The target is a DUF551 domain-containing protein from Ligilactobacillus equi. Its binding site combines a patch of strands with a proline-rich loop near the end of the chain, and the binder is a nanobody of 118 residues. Every structure and binding outcome described here is computed rather than measured.

Target sequence: MQWIKVEAQPKEQVSSHNTVFDYLSEMPEDDQEILMSDGHEIWIECYSFYDDETSFDDYLSEGKKIWWMPLPELPIKWV

Starting nanobody sequence: QVQLVESGGGLVQAGGSLRLSCVVSGSPGLILAMGWYRQAPGKQRELVAAIRPLGTTVYVDSVKGRFTISKDNAKKTVYLQMNSLKPEDTADYFCNLFFLSGELEEVWGQGTQVTVSS

Folding the sequences together gives this model.
Amino acid sequence: MQWIKVEAQPKEQVSSHNTVFDYLSEMPEDDQEILMSDGHEIWIECYSFYDDETSFDDYLSEGKKIWWMPLPELPIKWV
Amino acid sequence: QVQLVESGGGLVQAGGSLRLSCVVSGSPGLILAMGWYRQAPGKQRELVAAIRPLGTTVYVDSVKGRFTISKDNAKKTVYLQMNSLKPEDTADYFCNLFFLSGELEEVWGQGTQVTVSS
Repeated sequence: MQWIKVEAQPKEQVSSHNTVFDYLSEMPEDDQEILMSDGHEIWIECYSFYDDETSFDDYLSEGKKIWWMPLPELPIKWV
Repeated sequence: QVQLVESGGGLVQAGGSLRLSCVVSGSPGLILAMGWYRQAPGKQRELVAAIRPLGTTVYVDSVKGRFTISKDNAKKTVYLQMNSLKPEDTADYFCNLFFLSGELEEVWGQGTQVTVSS
């Protein structure tokens, strides 16, 4: 499995809970189901971006290190 | 130990309906997909339908509009609603669980027979 480390830097601090980031790493497509990790747990979420905000912004605002990857393809169909 | 038990198969006339159930026991960790496959005598096993954790579904073309996959997370159960059944749907139907438990794993049920008479 090949994890993509999320790398970003803040654009601007606009409020305590509303920071927008410039992302420097490869990012998912909008509406993509993905695997997420913080190095301790793995979970699934749907990636979104909307009006300069992403579903990763809150993790980064909380100072979390996160990785993502696409969901693995379904097992090879029996042929 | 993760196990799958299918039920709901049987004999039905063409145009009829059946609902298959697959109950998951044990602790699979992170489920990546649940699905139904089928195998007719002398043929290869094929994907019928699969459902992703967030609800995205995939169907083989021959069942689209007739079959619906669904899940009930509280009951740890996946369903296949089969409507407008055809003799060509006659097969053993197998539940499959694709999951991450340290590594990518899959588990199969023992199958439930569906026979559609003309």

Residues are numbered sequentially along each chain, not by an antibody scheme. In the starting model, the target's strands present E33, I42, I44, E45 and C46, while its loop presents L71, P72, L74, P75 and W78. The nanobody meets them with its three binding loops, CDR1, CDR2 and CDR3, and part of its framework. Each candidate is made from the current lead, the best design so far, which at first is the starting nanobody.

What is the expected binding outcome of L54E relative to the current lead?

Prediction: Likely impaired. In CDR2, L54 rests against target E33, I44, E45 and C46, and its backbone hydrogen-bonds to E33. The glutamate candidate has no reliable modelled pose, but a negative charge between the target's E33 and E45 plausibly brings repulsion where leucine offers nonpolar packing.

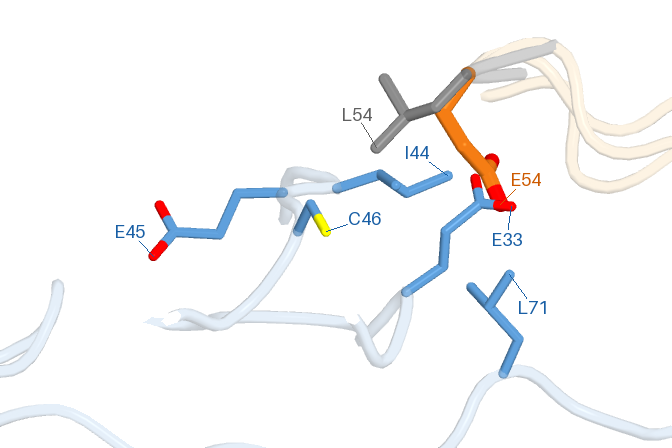
L54E is laid onto the earlier design's pose, with the old side chain gray, the new one orange, and target E33, I44, E45, C46 and L71 blue. Only one of the repeated predictions is pictured each time, with dashes for its possible hydrogen bonds; some don't hold up in repeat predictions, and the text doesn't count them.

Does S101R leave the nanobody's affinity intact?

Prediction: Yes, expected affinity is about the same. Neither serine nor arginine makes a lasting target contact from this CDR3 position, which may explain the tolerance. Framework R45 loses its contact with target W78 at no evident cost, and the lead is unchanged.

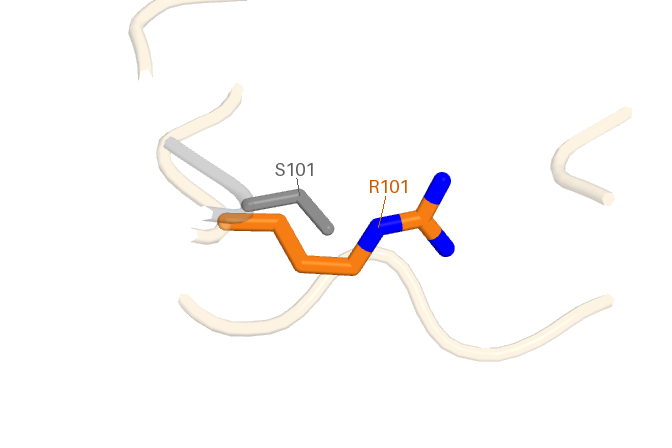
S101R is shown with no target residue near enough to draw.

Would swapping the current lead for the R52Y candidate improve binding?

Prediction: No, a setback. R52 in CDR2 lies against target L71 and L74 and hydrogen-bonds to the backbone of P72. With tyrosine, the complex cannot be modelled with confidence. A rigid ring probably cannot reproduce the way arginine lays a flexible chain along the leucines while reaching a backbone oxygen.

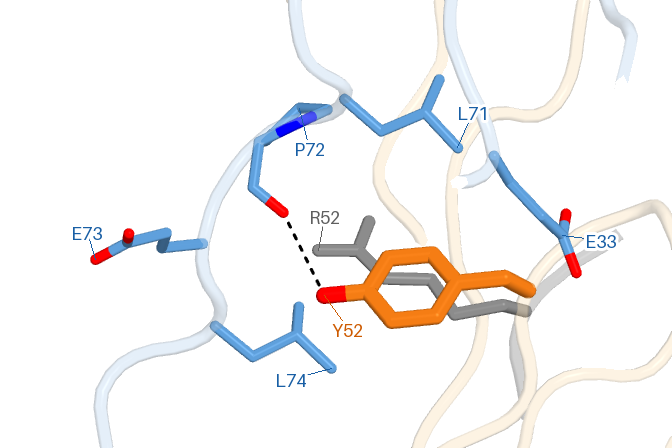
R52Y is shown beside target E33 and L71 through L74.

How is E106K expected to bind relative to the current lead?

Prediction: Likely comparably. E106 in CDR3 touches target P75, whereas lysine touches W78. In the framework, R45 gains a backbone-to-backbone hydrogen bond with target W78, and L47 both contacts target I76 and bonds to it through their backbones. These added contacts bring no clear predicted benefit, and the change is not kept.

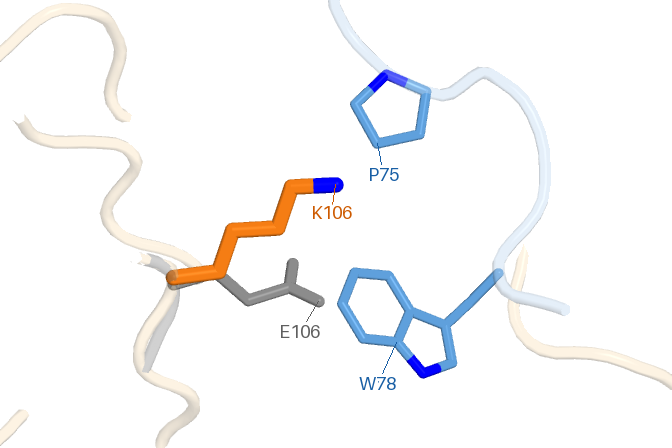
E106K is shown with target P75 and W78.

Does affinity remain intact with R52W?

Prediction: No, expected affinity drops. Tryptophan replaces the arginine that contacts target L71 and L74 and bonds to the P72 backbone, and no dependable pose emerges. Together with the tyrosine result, this suggests that aromatic bulk is a poor substitute for arginine's reach and hydrogen-bonding geometry.

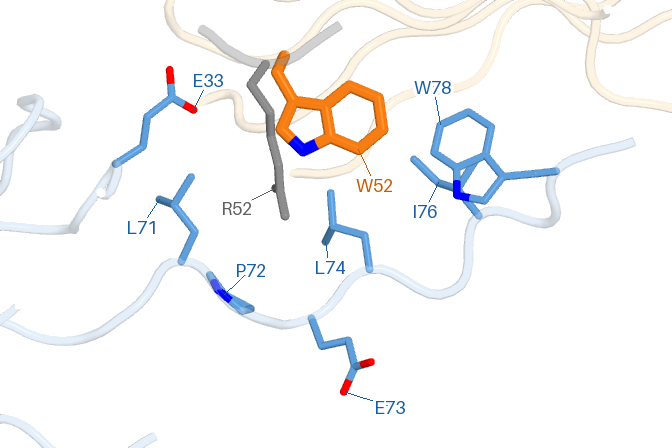
R52W is shown among target E33, L71 through L74, I76 and W78.

Would the L104W candidate improve on the current lead?

Prediction: No, it is a lateral change. L104 in CDR3 sits against target P72, and tryptophan keeps that contact while extending to L35 and M69. However, binder R45 parts from target W78, and binder F98 from target L74. The gains and losses may cancel, and leucine stays.

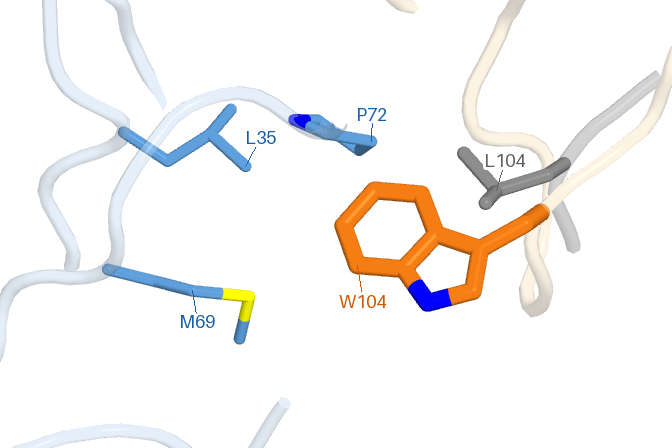
L104W is shown with target L35, M69 and P72.

What binding outcome is expected for E106D compared with the current lead?

Prediction: Likely improved. Aspartate keeps the negative charge on a side chain one carbon shorter, and it touches target P75 just as glutamate does. The contacts do not explain the gain. E106D is carried forward in the new lead.

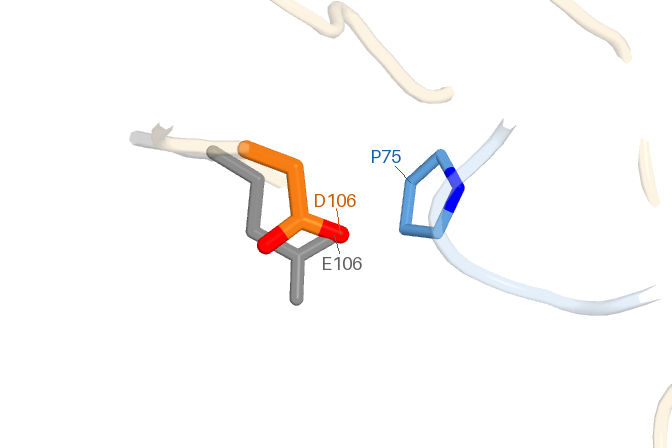
E106D is shown next to target P75.

Does L30F preserve the nanobody's affinity?

Prediction: No, computed affinity falls. L30 in CDR1 nestles against I42 and I44 on the target's strands, while the phenylalanine candidate cannot be placed reliably. Both side chains are hydrophobic, so shape is the likely issue: a broad, flat ring may fit these isoleucines less well than leucine does.

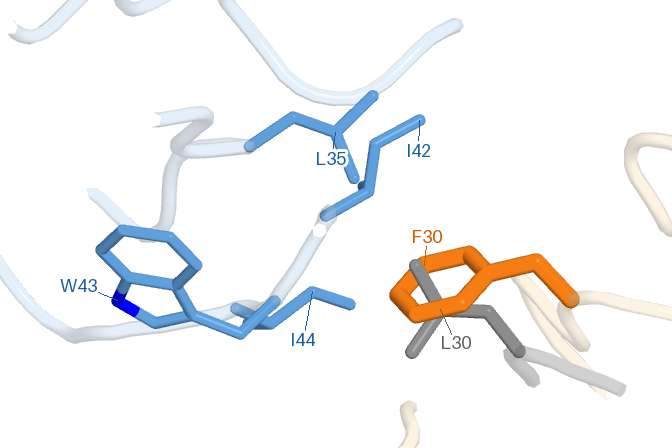
L30F is shown with target L35, I42, W43 and I44.

Would replacing the current lead with the L54Y candidate improve binding?

Prediction: Yes, an improvement. Tyrosine retains leucine's packing against target E33, I44, E45 and C46, along with the hydrogen bond from its own backbone to E33. It adds a hydrogen bond to the backbone of target I44, and binder L30 now also touches target W43. The ring seems to cover the patch while its hydroxyl supplies a polar link without adding charge. L54Y joins E106D in the lead.

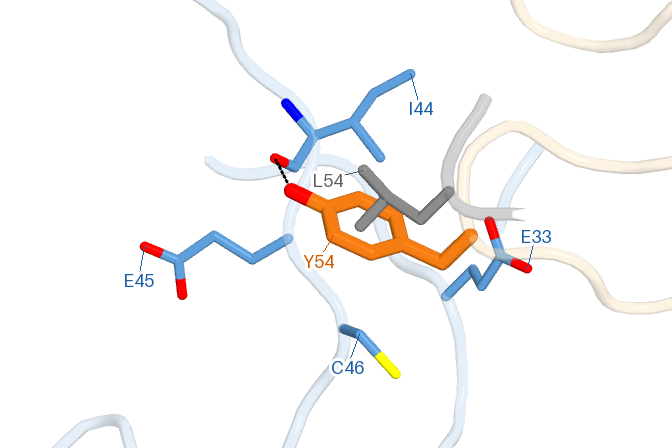
L54Y is shown against target E33, I44, E45 and C46.

How is L104F expected to fare against the current lead?

Prediction: Binding is likely comparable. Phenylalanine keeps leucine's contact with target P72 and also reaches L35. Binder Q44 and R52 pick up target W78 and E33 respectively, but binder F98 again loses target L74. As with tryptophan, a larger side chain here appears to trade contacts without a net gain, so the change is dropped.

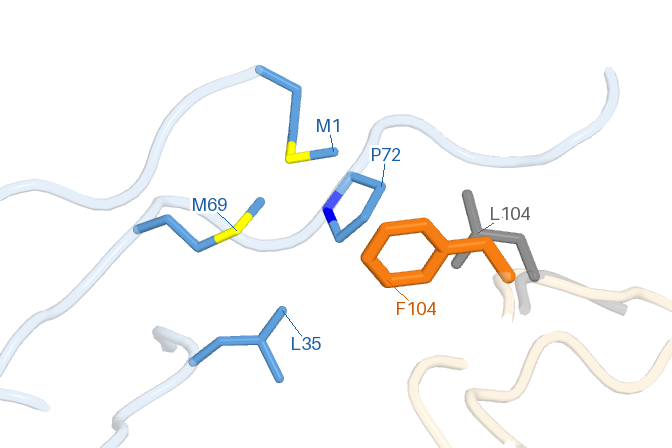
L104F is shown with target M1, L35, M69 and P72.

Does R52K leave affinity intact?

Prediction: No, modelled affinity declines. Lysine still touches target L71 but lacks arginine's contact with L74 and its hydrogen bond to the P72 backbone. Positive charge alone is apparently insufficient. Arginine's longer side chain and flat guanidinium tip probably supply a fit that lysine and the aromatic rings all miss.

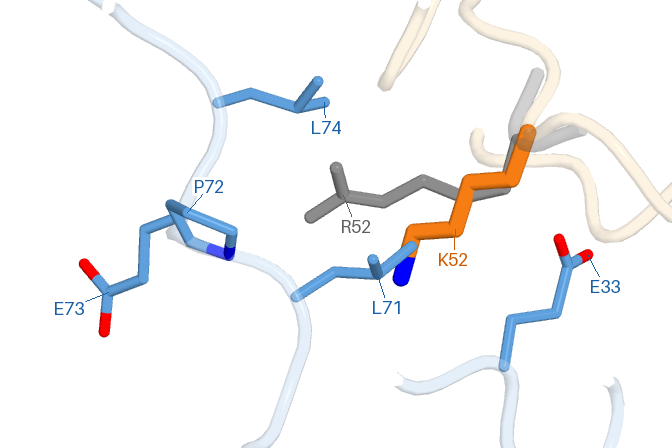
R52K is shown near target E33 and L71 through L74.

Would adopting F98P improve binding over the current lead?

Prediction: No, a large setback. F98 in CDR3 spans target P72, L74 and P75, and the proline candidate yields no trustworthy pose. Proline removes an aromatic face well suited to the target's proline rings. It also restricts the backbone, which could distort the base of CDR3.

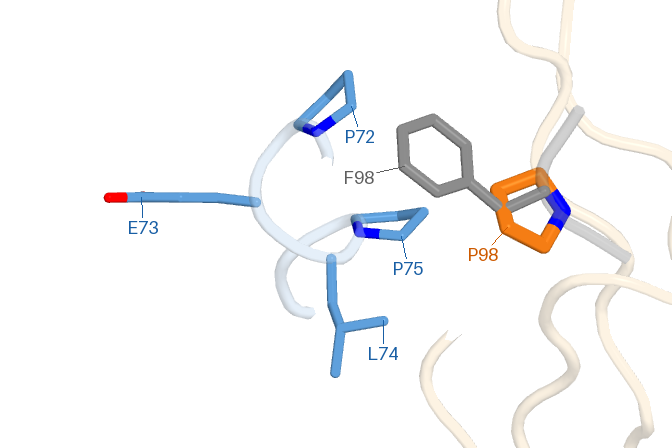
F98P is laid onto the earlier design's pose beside target P72, E73, L74 and P75.

What is the expected effect of F98D on binding, relative to the current lead?

Prediction: Likely impaired. Aspartate retains target L74 but gives up P72 and P75, while binder A50 loses target L74 and binder L104 loses target P72. Binder A33 now meets target L74, and framework R45 and L47 form backbone hydrogen bonds with target W78 and I76, yet these do not compensate. Both changes at position 98 suggest that this nonpolar stretch needs a broad hydrophobic partner.

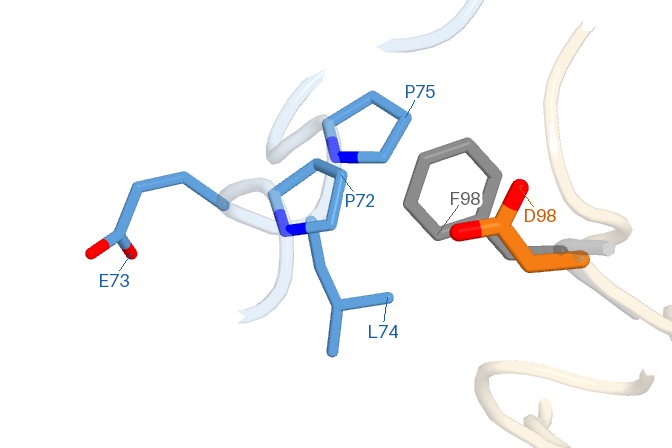
F98D is shown with target P72 through P75.

Is the nanobody's affinity preserved with Y54S?

Prediction: No, expected affinity drops sharply. Serine touches target E33 and hydrogen-bonds to it through both backbone and side chain, but tyrosine's contacts with I44, E45 and C46 disappear. Neighbouring binder residues G55 and T56 also lose their hydrogen bonds to target E33. A hydroxyl without the ring seems too small to cover the patch and hold this turn in place.

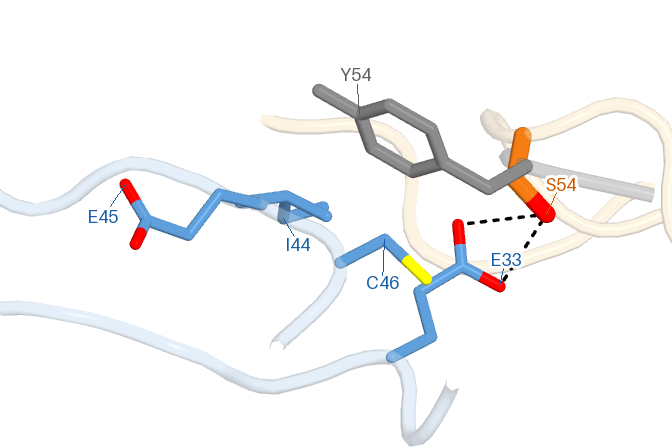
Y54S is shown beside target E33, I44, E45 and C46.

Would exchanging the current lead for the E105R candidate improve binding?

Prediction: Yes, a step forward. Neither side chain at this CDR3 position touches the target consistently, so direct contacts offer no explanation. The target is rich in acidic residues, and reversing a negative charge may help at long range, although E106K next door shows no such benefit. E105R is kept alongside L54Y and E106D.

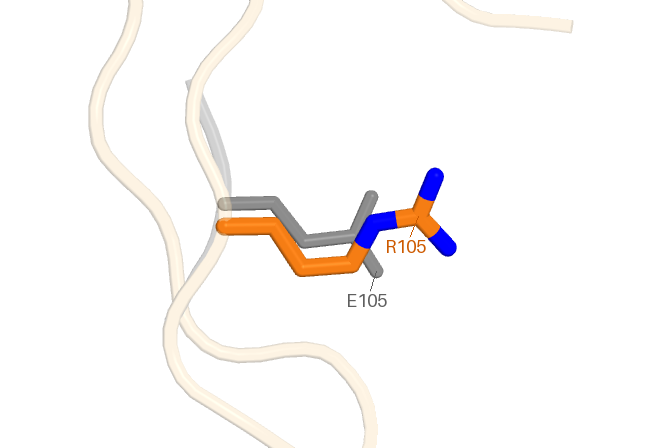
E105R is shown with no target residue within drawing distance.

What outcome is expected for P53A relative to the current lead?

Prediction: Binding is likely much impaired. P53 in CDR2 presses against target I44, and with alanine the nanobody's placement becomes uncertain. Beyond that direct packing, proline's rigidity may shape the turn that positions binder R52 and Y54. The lead keeps its proline.

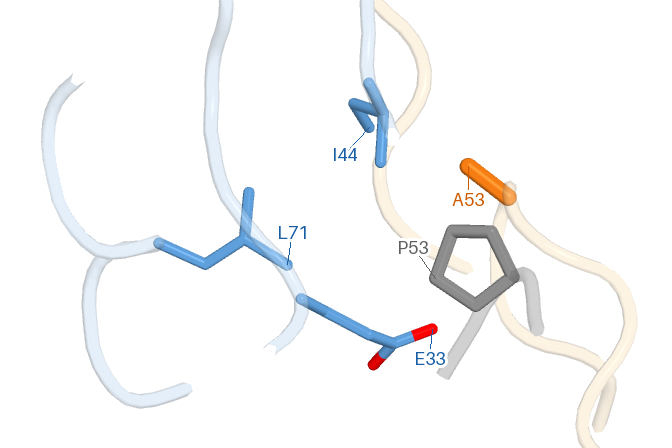
P53A is shown with target E33, I44 and L71.

The best design overall is L54Y/E105R/E106D. It is predicted to bind far better than the starting nanobody, with moderate confidence in the modelled interface.

Final sequence: QVQLVESGGGLVQAGGSLRLSCVVSGSPGLILAMGWYRQAPGKQRELVAAIRPYGTTVYVDSVKGRFTISKDNAKKTVYLQMNSLKPEDTADYFCNLFFLSGELRDVWGQGTQVTVSS

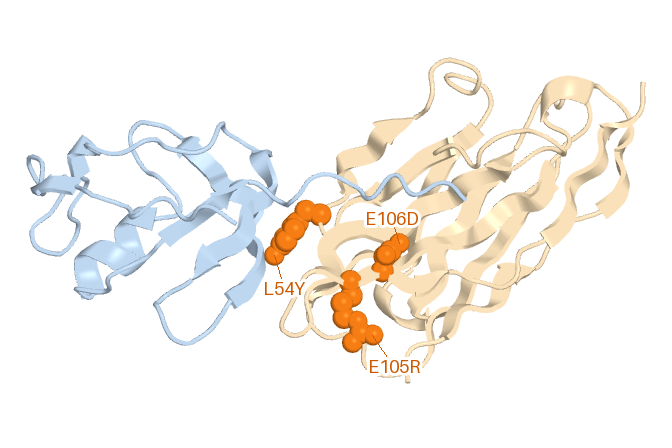
The whole final complex is shown with the target pale blue, the binder pale orange and the side chains of L54Y/E105R/E106D as orange spheres.

Against this target, the predictions favor an interface carried by CDR2 and F98. Binder position 52 does best with arginine, which lies along target L71 and L74 and bonds to the P72 backbone, and position 53 with proline against target I44. Position 54 favors a large uncharged side chain over target E33, I44, E45 and C46, with tyrosine the best of those tried. Phenylalanine at binder position 98 covers target P72, L74 and P75, while leucine at position 30 suits target I42 through I44.

Toward the edge, the predictions favor arginine at binder position 105 and aspartate at 106, for reasons the contacts leave open. Aromatic rings at 104, arginine at 101 and lysine at 106 make little computed difference. The binder changes they advise against are aromatic rings or lysine at 52, alanine at 53, an acidic or small polar residue at 54, phenylalanine at 30, and proline or aspartate in place of the ring at 98.